Recognition of the protease Prp by a helical minibinder

A histidine sits amid the mostly helical binding site on the target, the ribosomal processing cysteine protease Prp, offering a ring that can both pack against side chains and form hydrogen bonds. A 94-residue minibinder meets this surface with its third and fourth helices.

Target sequence: MIQVKLTKEKNKTTITARGHAQYSVKGSDIVCASFSTLLTHTVNNCTDVAVKDERGLFTAKFEDVNSIGNQTMLKAFENTVNQLAEQYGKYITVEEVSL

Starting binder sequence: SSKEKMSAEEAVEAAMKAAEEAKKSGDYESFYNSLKDIKEKLEKGDKGAKQLLKSVIAFLMMFRYIRKELSKERLDKSADSFVKILENAKEKYS

Structure prediction before any mutation:
Amino acid sequence: MIQVKLTKEKNKTTITARGHAQYSVKGSDIVCASFSTLLTHTVNNCTDVAVKDERGLFTAKFEDVNSIGNQTMLKAFENTVNQLAEQYGKYITVEEVSL
Amino acid sequence: SSKEKMSAEEAVEAAMKAAEEAKKSGDYESFYNSLKDIKEKLEKGDKGAKQLLKSVIAFLMMFRYIRKELSKERLDKSADSFVKILENAKEKYS
């Protein structure tokens, strides 16, 4: 199961993901590939992003949340990952936290 | 038939051509429609094509939103980035 957390703060957004793609269970392969595409595209097409991937925990911190381009990318990620969770709820969950 | 399906290699080439055309014209609706066509042809393809299909579907879900909001500069980068994601996925499953 992929566990995704979106944490929105005044001046940054953080995406954390646990249990992603490296070890597919049968049936979760579709979700892992889809989520990996969304995450990779989002990270690569935003500015001022710090990434850490340690012990099965992926963290991306978006420091430029006032950029309209970054806001658009993060909104698209949020909407799309929620659609994945609605469709594949056995394989991916999303928690959203606004501080 | 072969005119109704795509291999992984053909899909990457088609996506690359569509991205180049979109960057020249600024017409990212045509790019979006080209990717929907690629998606349909990948659905009829072999195992390698169906692995790429997962990435195309995810990107289309995201691009549905961003194509109407992002500047041309950002959309050019998005298209190039997605072609690279597809190239990497093809190599992973080849």

All structures here are predicted, and every outcome comes from comparing computed interfaces, not from measurement. Each round mutates the baseline, meaning the best binder so far.

Round 1. Ala58Met enlarges a residue in binder helix 3 that rests against target Ser34, Thr37 and Leu38. For this variant, predicted binding to the target deteriorates, and the baseline stays. The methionine keeps those neighbors and reaches target Thr80 and Leu84, but binder Met62 shifts from target Phe77 to Thr80, and binder Arg74 loses its hydrogen bond to target Ser67. The extra bulk may disturb the surrounding fit.

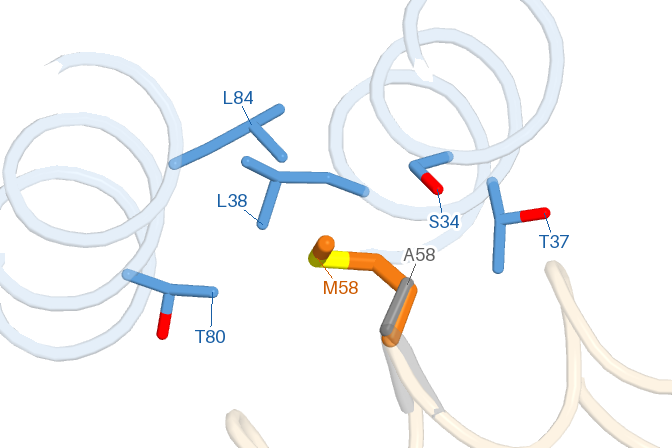
Ala58Met, with the old side chain in gray, the new in orange, and target Ser34, Thr37, Leu38, Thr80 and Leu84 in blue. These views use one predicted model apiece and draw its polar contacts as dashes; the discussion ignores those that don't recur across predictions.

Round 2. Met62Leu/Ile66Pro alters two hydrophobic residues of helix 3. The methionine touches target Leu38, His41, Ala76 and Phe77, and the isoleucine touches Thr72 and Met73. Modelled binding trails that of the baseline by a wide margin, and the variant cannot be placed reliably on the target. Proline plausibly distorts the helix, although its effect cannot be separated from that of the leucine.

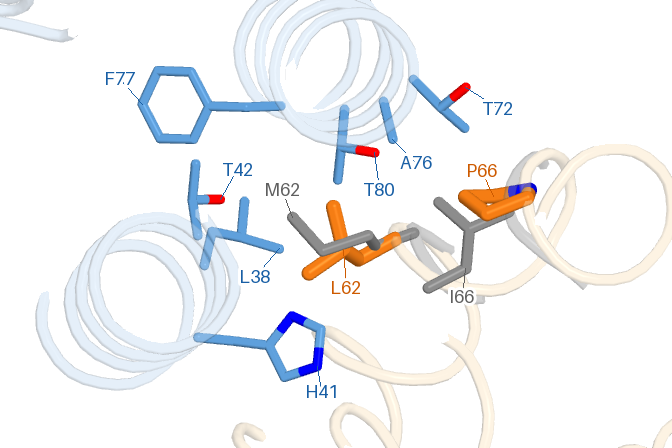
Met62Leu/Ile66Pro overlaid on the baseline pose, near target Leu38, His41, Thr72, Ala76 and Phe77.

Round 3. Ile85Glu puts a charge in helix 4, where the isoleucine lies against target Thr40 and His41. If this mutation is made, binding is expected to be poorer. The glutamate touches only Thr40 and forms no hydrogen bond, suggesting that hydrophobic contact is surrendered with nothing in return.

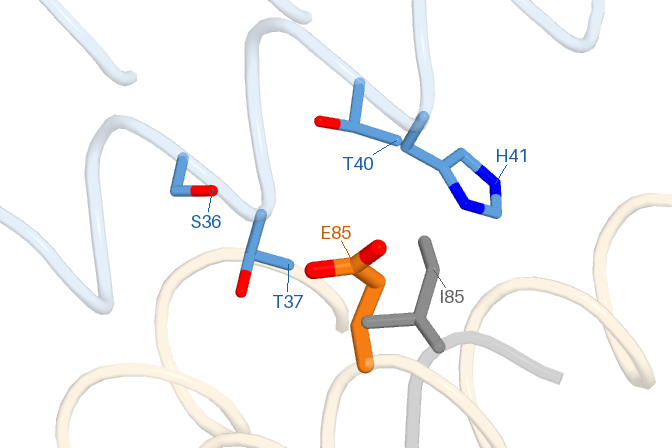
Ile85Glu beside target Ser36, Thr37, Thr40 and His41.

Round 4. Ala58Leu/Met62Tyr replaces the alanine facing target Ser34, Thr37 and Leu38 and, one turn along, the methionine facing target Leu38, His41, Ala76 and Phe77. Carrying both, the binder forms a predicted interaction far weaker than that of the baseline. No dependable arrangement emerges. Two larger side chains probably crowd this closely fitted stretch, though either could be responsible.

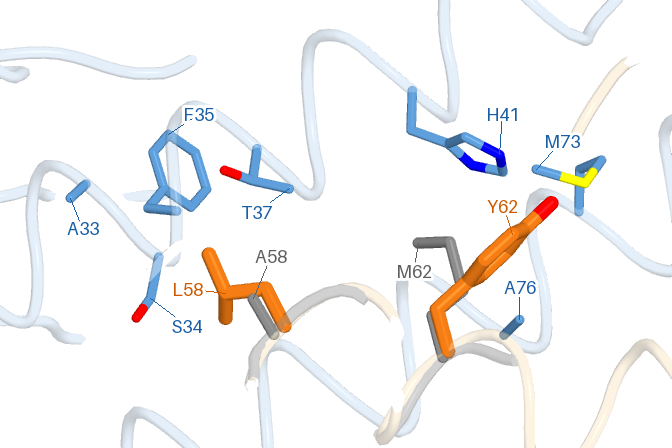
Ala58Leu/Met62Tyr overlaid on the baseline pose, near target Ser34, Thr37, His41, Met73 and Ala76.

Round 5. Ile66Leu/Ala89Phe changes the helix 3 isoleucine beside target Thr72 and Met73, and a helix 4 alanine with no lasting target contact. The pair boosts predicted affinity and enters the baseline. Leu66 additionally reaches target Ala76, while Phe89 meets target Ala33. Binder Phe82 gains target Thr37, binder Met62 trades target His41 for Thr80, and binder Glu69 draws back from target Thr72. Broader nonpolar coverage is a likely reason, but neither mutation can be credited alone.

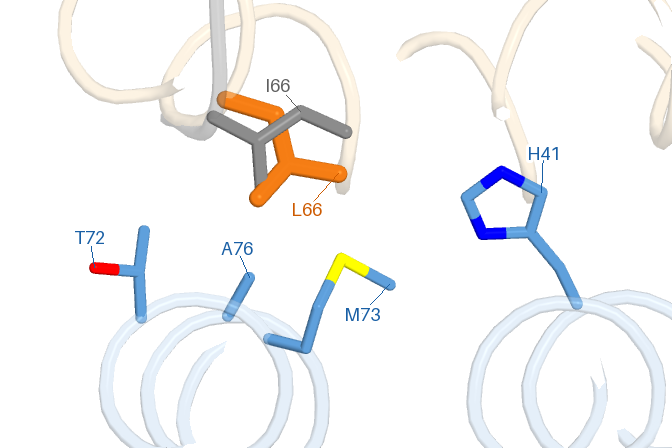
Ile66Leu among target His41, Thr72, Met73 and Ala76.

Round 6. Lys54Ala/Ser55Phe changes adjacent residues in helix 3. The lysine lies along target Ile30 and Ala33, with a backbone hydrogen bond to Ser34, and the serine hydrogen-bonds to target Thr37. For this variant, computed binding deteriorates sharply. Ala54 retains only target Ile30, Phe55 touches target Ala33, and both hydrogen bonds vanish. Binder Phe82 and Phe89 also lose their target contacts, perhaps because the new ring displaces them.

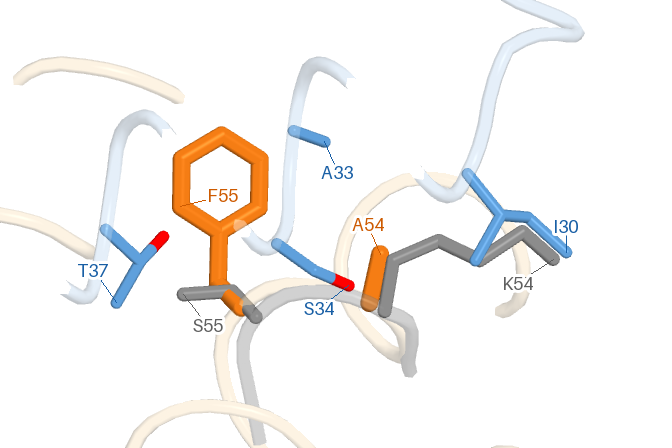
Lys54Ala/Ser55Phe facing target Ile30, Ala33, Ser34 and Thr37.

Round 7. Ser55Ala removes just the hydroxyl that bonds to target Thr37. Predicted binding falls far behind that of the baseline. The alanine touches the threonine but cannot hydrogen-bond through its side chain, and binder Phe82 loses contact with the same residue. So large an effect from so small a change suggests that the pairing of hydroxyls helps seat the helix.

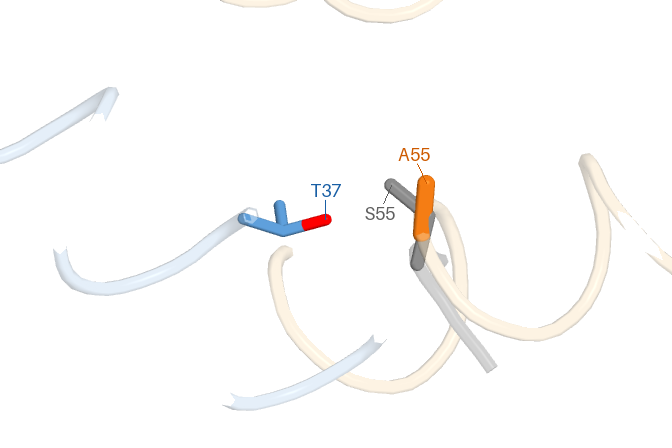
Ser55Ala next to target Thr37.

Round 8. Phe59Ser/Phe89Trp removes the helix 3 ring that leans on target His41 and enlarges the helix 4 ring over target Ala33. If both mutations are made, binding is expected to be much poorer. The modelled complex is too uncertain to supply contacts. Lost cover for the histidine, an oversized tryptophan, or both could account for the result.

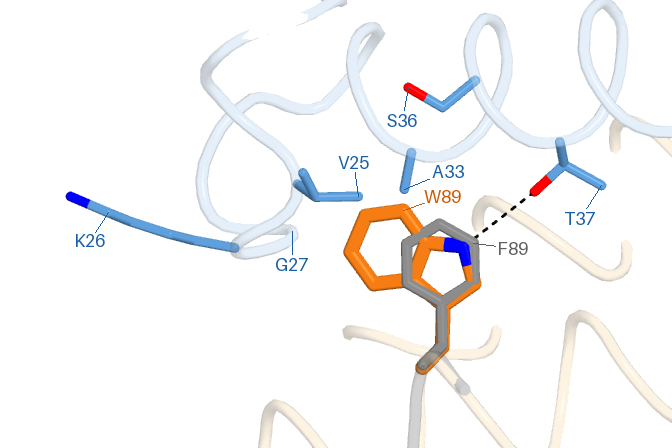
Phe89Trp with target Val25, Lys26, Gly27, Ala33, Ser36 and Thr37.

Round 9. Ser55Ala/Arg74Gln again removes the hydroxyl partner of target Thr37, and shortens a helix 4 arginine that touches target Gly69 and hydrogen-bonds to Ser67, Asn70 and the Asn45 backbone. Carrying this pair, the binder forms a far weaker predicted interaction than the baseline does, with no trustworthy placement. Ser55Ala is already very costly alone, so the glutamine's share is unknown.

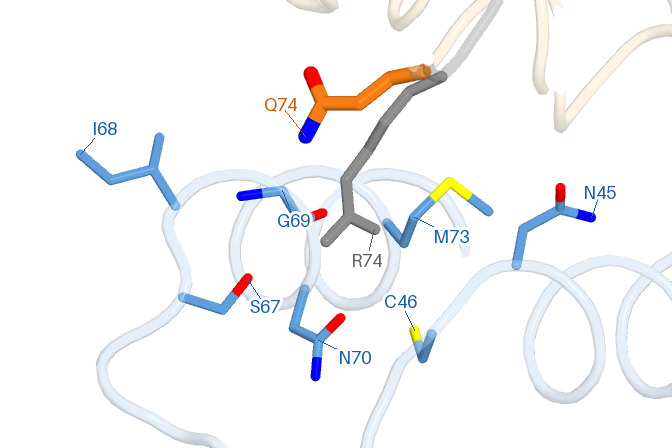
Arg74Gln overlaid on the baseline pose, near target Asn45, Ser67, Gly69 and Asn70.

Round 10. Ile85Glu returns, now alongside binder Leu66 and Phe89, replacing the isoleucine against target Thr40 and His41. The mutation severely compromises predicted affinity, and the binder's position becomes uncertain. A carboxylate left without partners may again be the cause, but no contacts are available to explain the steeper loss.

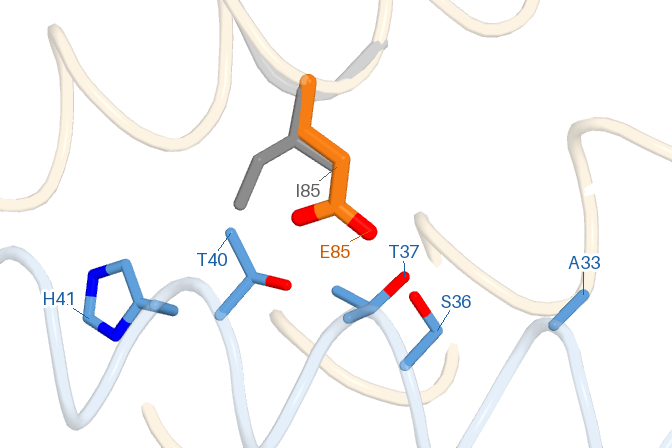
Ile85Glu overlaid on the baseline pose, near target Thr37, Thr40 and His41.

Round 11. Glu69Gly strips away a side chain at the end of helix 3 that only grazes target Thr72. For this variant, modelled binding deteriorates greatly, and no reliable docking remains. That faint contact hardly explains the result. Glycine is flexible and favors helices poorly, so it may loosen the binder where it turns toward helix 4.

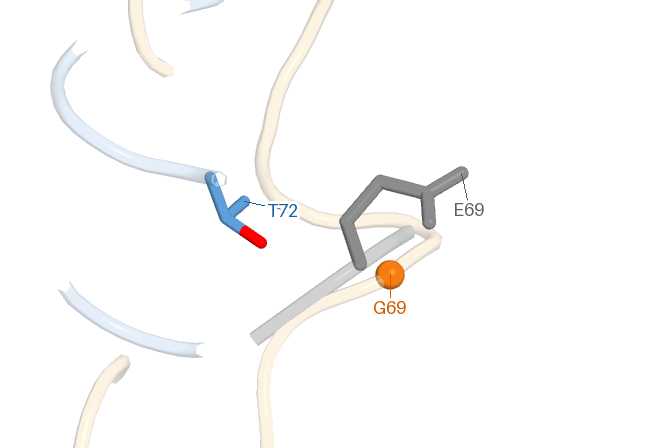
Glu69Gly overlaid on the baseline pose, near target Thr72.

Round 12. Lys54Ala/Ile85Glu trims the lysine beside target Ile30, Ala33 and Ser34 and replaces the isoleucine on target Thr40 and His41. Predicted binding surpasses that of the baseline, and both mutations are kept. Ala54 preserves the lysine's contacts, while Glu85 preserves the isoleucine's and adds hydrogen bonds to target His41 and Asn44. Binder Arg74 lets go of target Asn70, as binder Phe82 does of target Thr37. Only Lys54Ala distinguishes this variant from that of round 10, so the glutamate's fate depends on its context. Removing the lysine may free the carboxylate to engage the target, though the contacts do not show how.

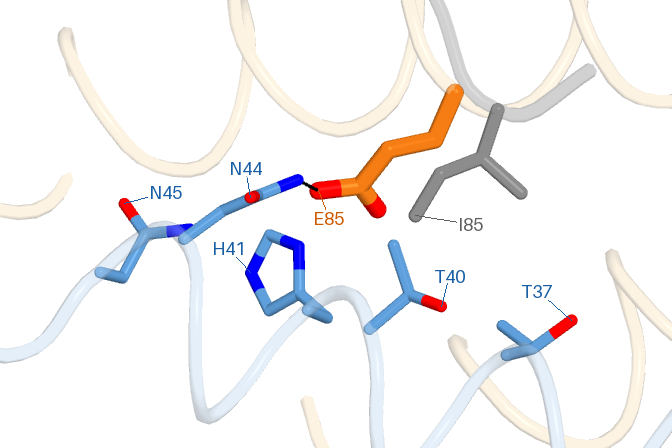
Ile85Glu among target Thr37, Thr40, His41, Asn44 and Asn45.

Round 13. Gln51Tyr places an aromatic ring in helix 3, where the glutamine makes no consistent contact with the target. With this mutation, binding is expected to be better, and the variant becomes the baseline. The tyrosine settles against target Tyr23, Asp29, Ile30 and Ala33 and hydrogen-bonds to Asp29. Binder Lys50 gains a salt bridge to that aspartate and touches target Ile30, which binder Ala54 releases. A ring tipped with a hydroxyl seems well suited to this partly nonpolar, partly acidic patch.

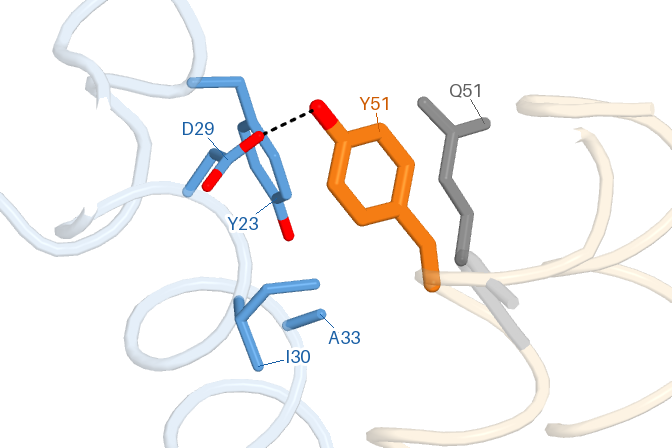
Gln51Tyr with target Tyr23, Asp29, Ile30 and Ala33.

Round 14. Ala54Ser/Ser78His alters two small residues. The alanine has a backbone hydrogen bond to target Ser34, while the helix 4 serine hydrogen-bonds to target His41 and has a backbone bond to Asn45. Computed binding lags far behind that of the baseline, and the complex is poorly defined. A histidine may be too large for the serine's place, although added polarity at binder position 54 could contribute.

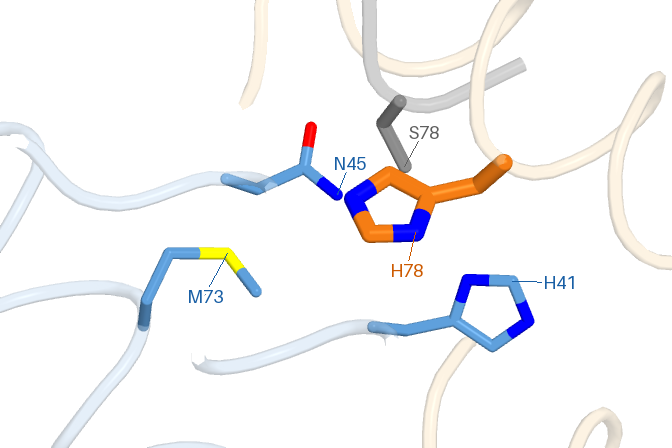
Ser78His beside target His41, Asn45 and Met73.

Round 15. Tyr65Phe/Arg74Lys changes a helix 3 tyrosine lying on target Thr72, Lys75 and Ala76, and the arginine that engages target Asn45, Ser67 and Gly69. The pair leaves predicted affinity about the same and is not adopted. Phe65 keeps target Lys75 and Ala76, Lys74 finds no stable partner, and binder Ser78 loses its backbone bond to target Asn45. The tyrosine hydroxyl and the arginine's bonds apparently add little here, unless the two mutations offset each other.

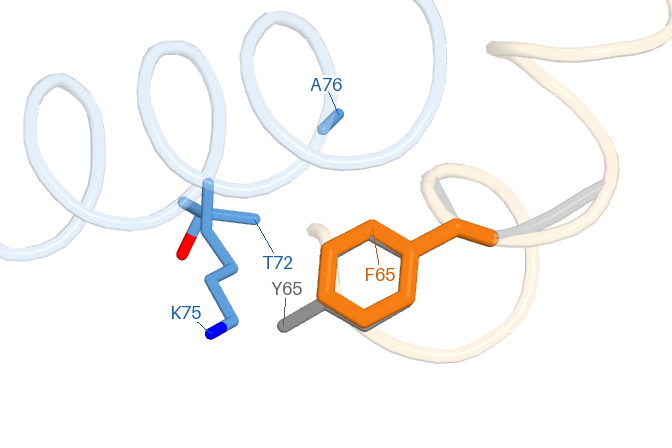
Tyr65Phe alongside target Thr72, Lys75 and Ala76.

Round 16. Ala54Leu/Ser78Arg lengthens the alanine at target Ser34 and the serine at target His41 and Asn45. For this variant, predicted binding deteriorates steeply, and no credible binding geometry is found. Crowding at either position is plausible, as is loss of the serine's bond to the histidine.

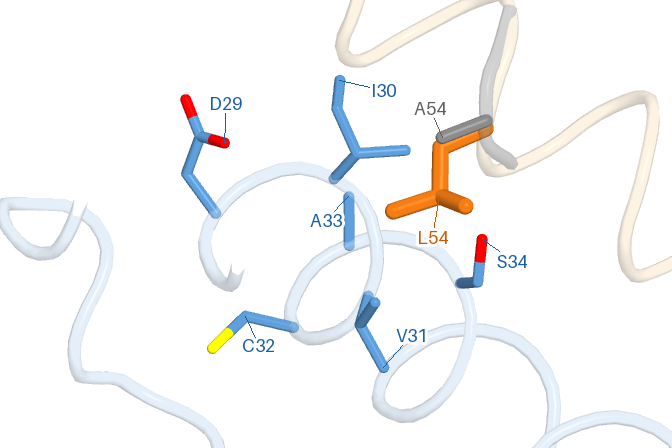
Ala54Leu overlaid on the baseline pose, near target Asp29, Ile30, Ala33 and Ser34.

The best design overall is that of round 13. It carries Gln51Tyr/Lys54Ala/Ile66Leu/Ile85Glu/Ala89Phe and is predicted to bind far better than the starting binder.

Final binder sequence: SSKEKMSAEEAVEAAMKAAEEAKKSGDYESFYNSLKDIKEKLEKGDKGAKYLLASVIAFLMMFRYLRKELSKERLDKSADSFVKELENFKEKYS

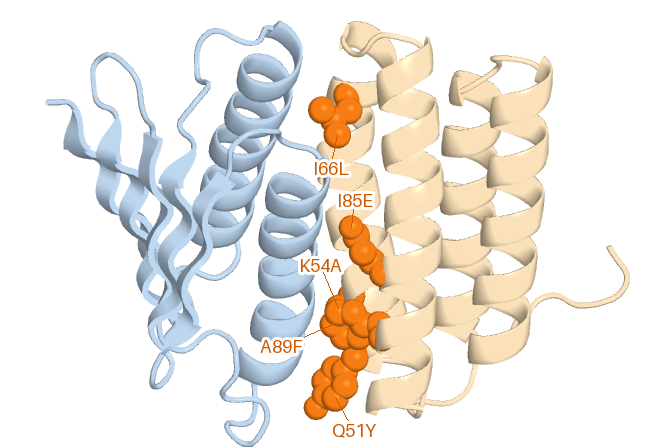
The final complex, with the target in pale blue, the binder in pale orange, and side chains that differ from the start as orange spheres.

Against Prp, the predictions favor a closely fitted nonpolar center. Binder Ala58 stays small against target Ser34, Thr37 and Leu38, binder Phe59 covers target His41, and binder Met62 and Leu66 fill the surface around target Leu38, Met73, Ala76 and Phe77. Beside this center they favor specific polar partners: binder Ser55 for target Thr37, binder Ser78 for target His41, and binder Glu85 for target His41 and Asn44, the last helping only when accompanied by Lys54Ala. At the edge around target Asp29 and Ala33 they favor aromatic reach from binder Tyr51 and, with less direct evidence, Phe89.

The predictions most clearly disfavor losing the hydroxyl at binder position 55, adding bulk at 58 and placing glycine at 69. Paired mutations also advise caution with proline at 66, large side chains at 78, and replacement of binder Phe59 or Met62.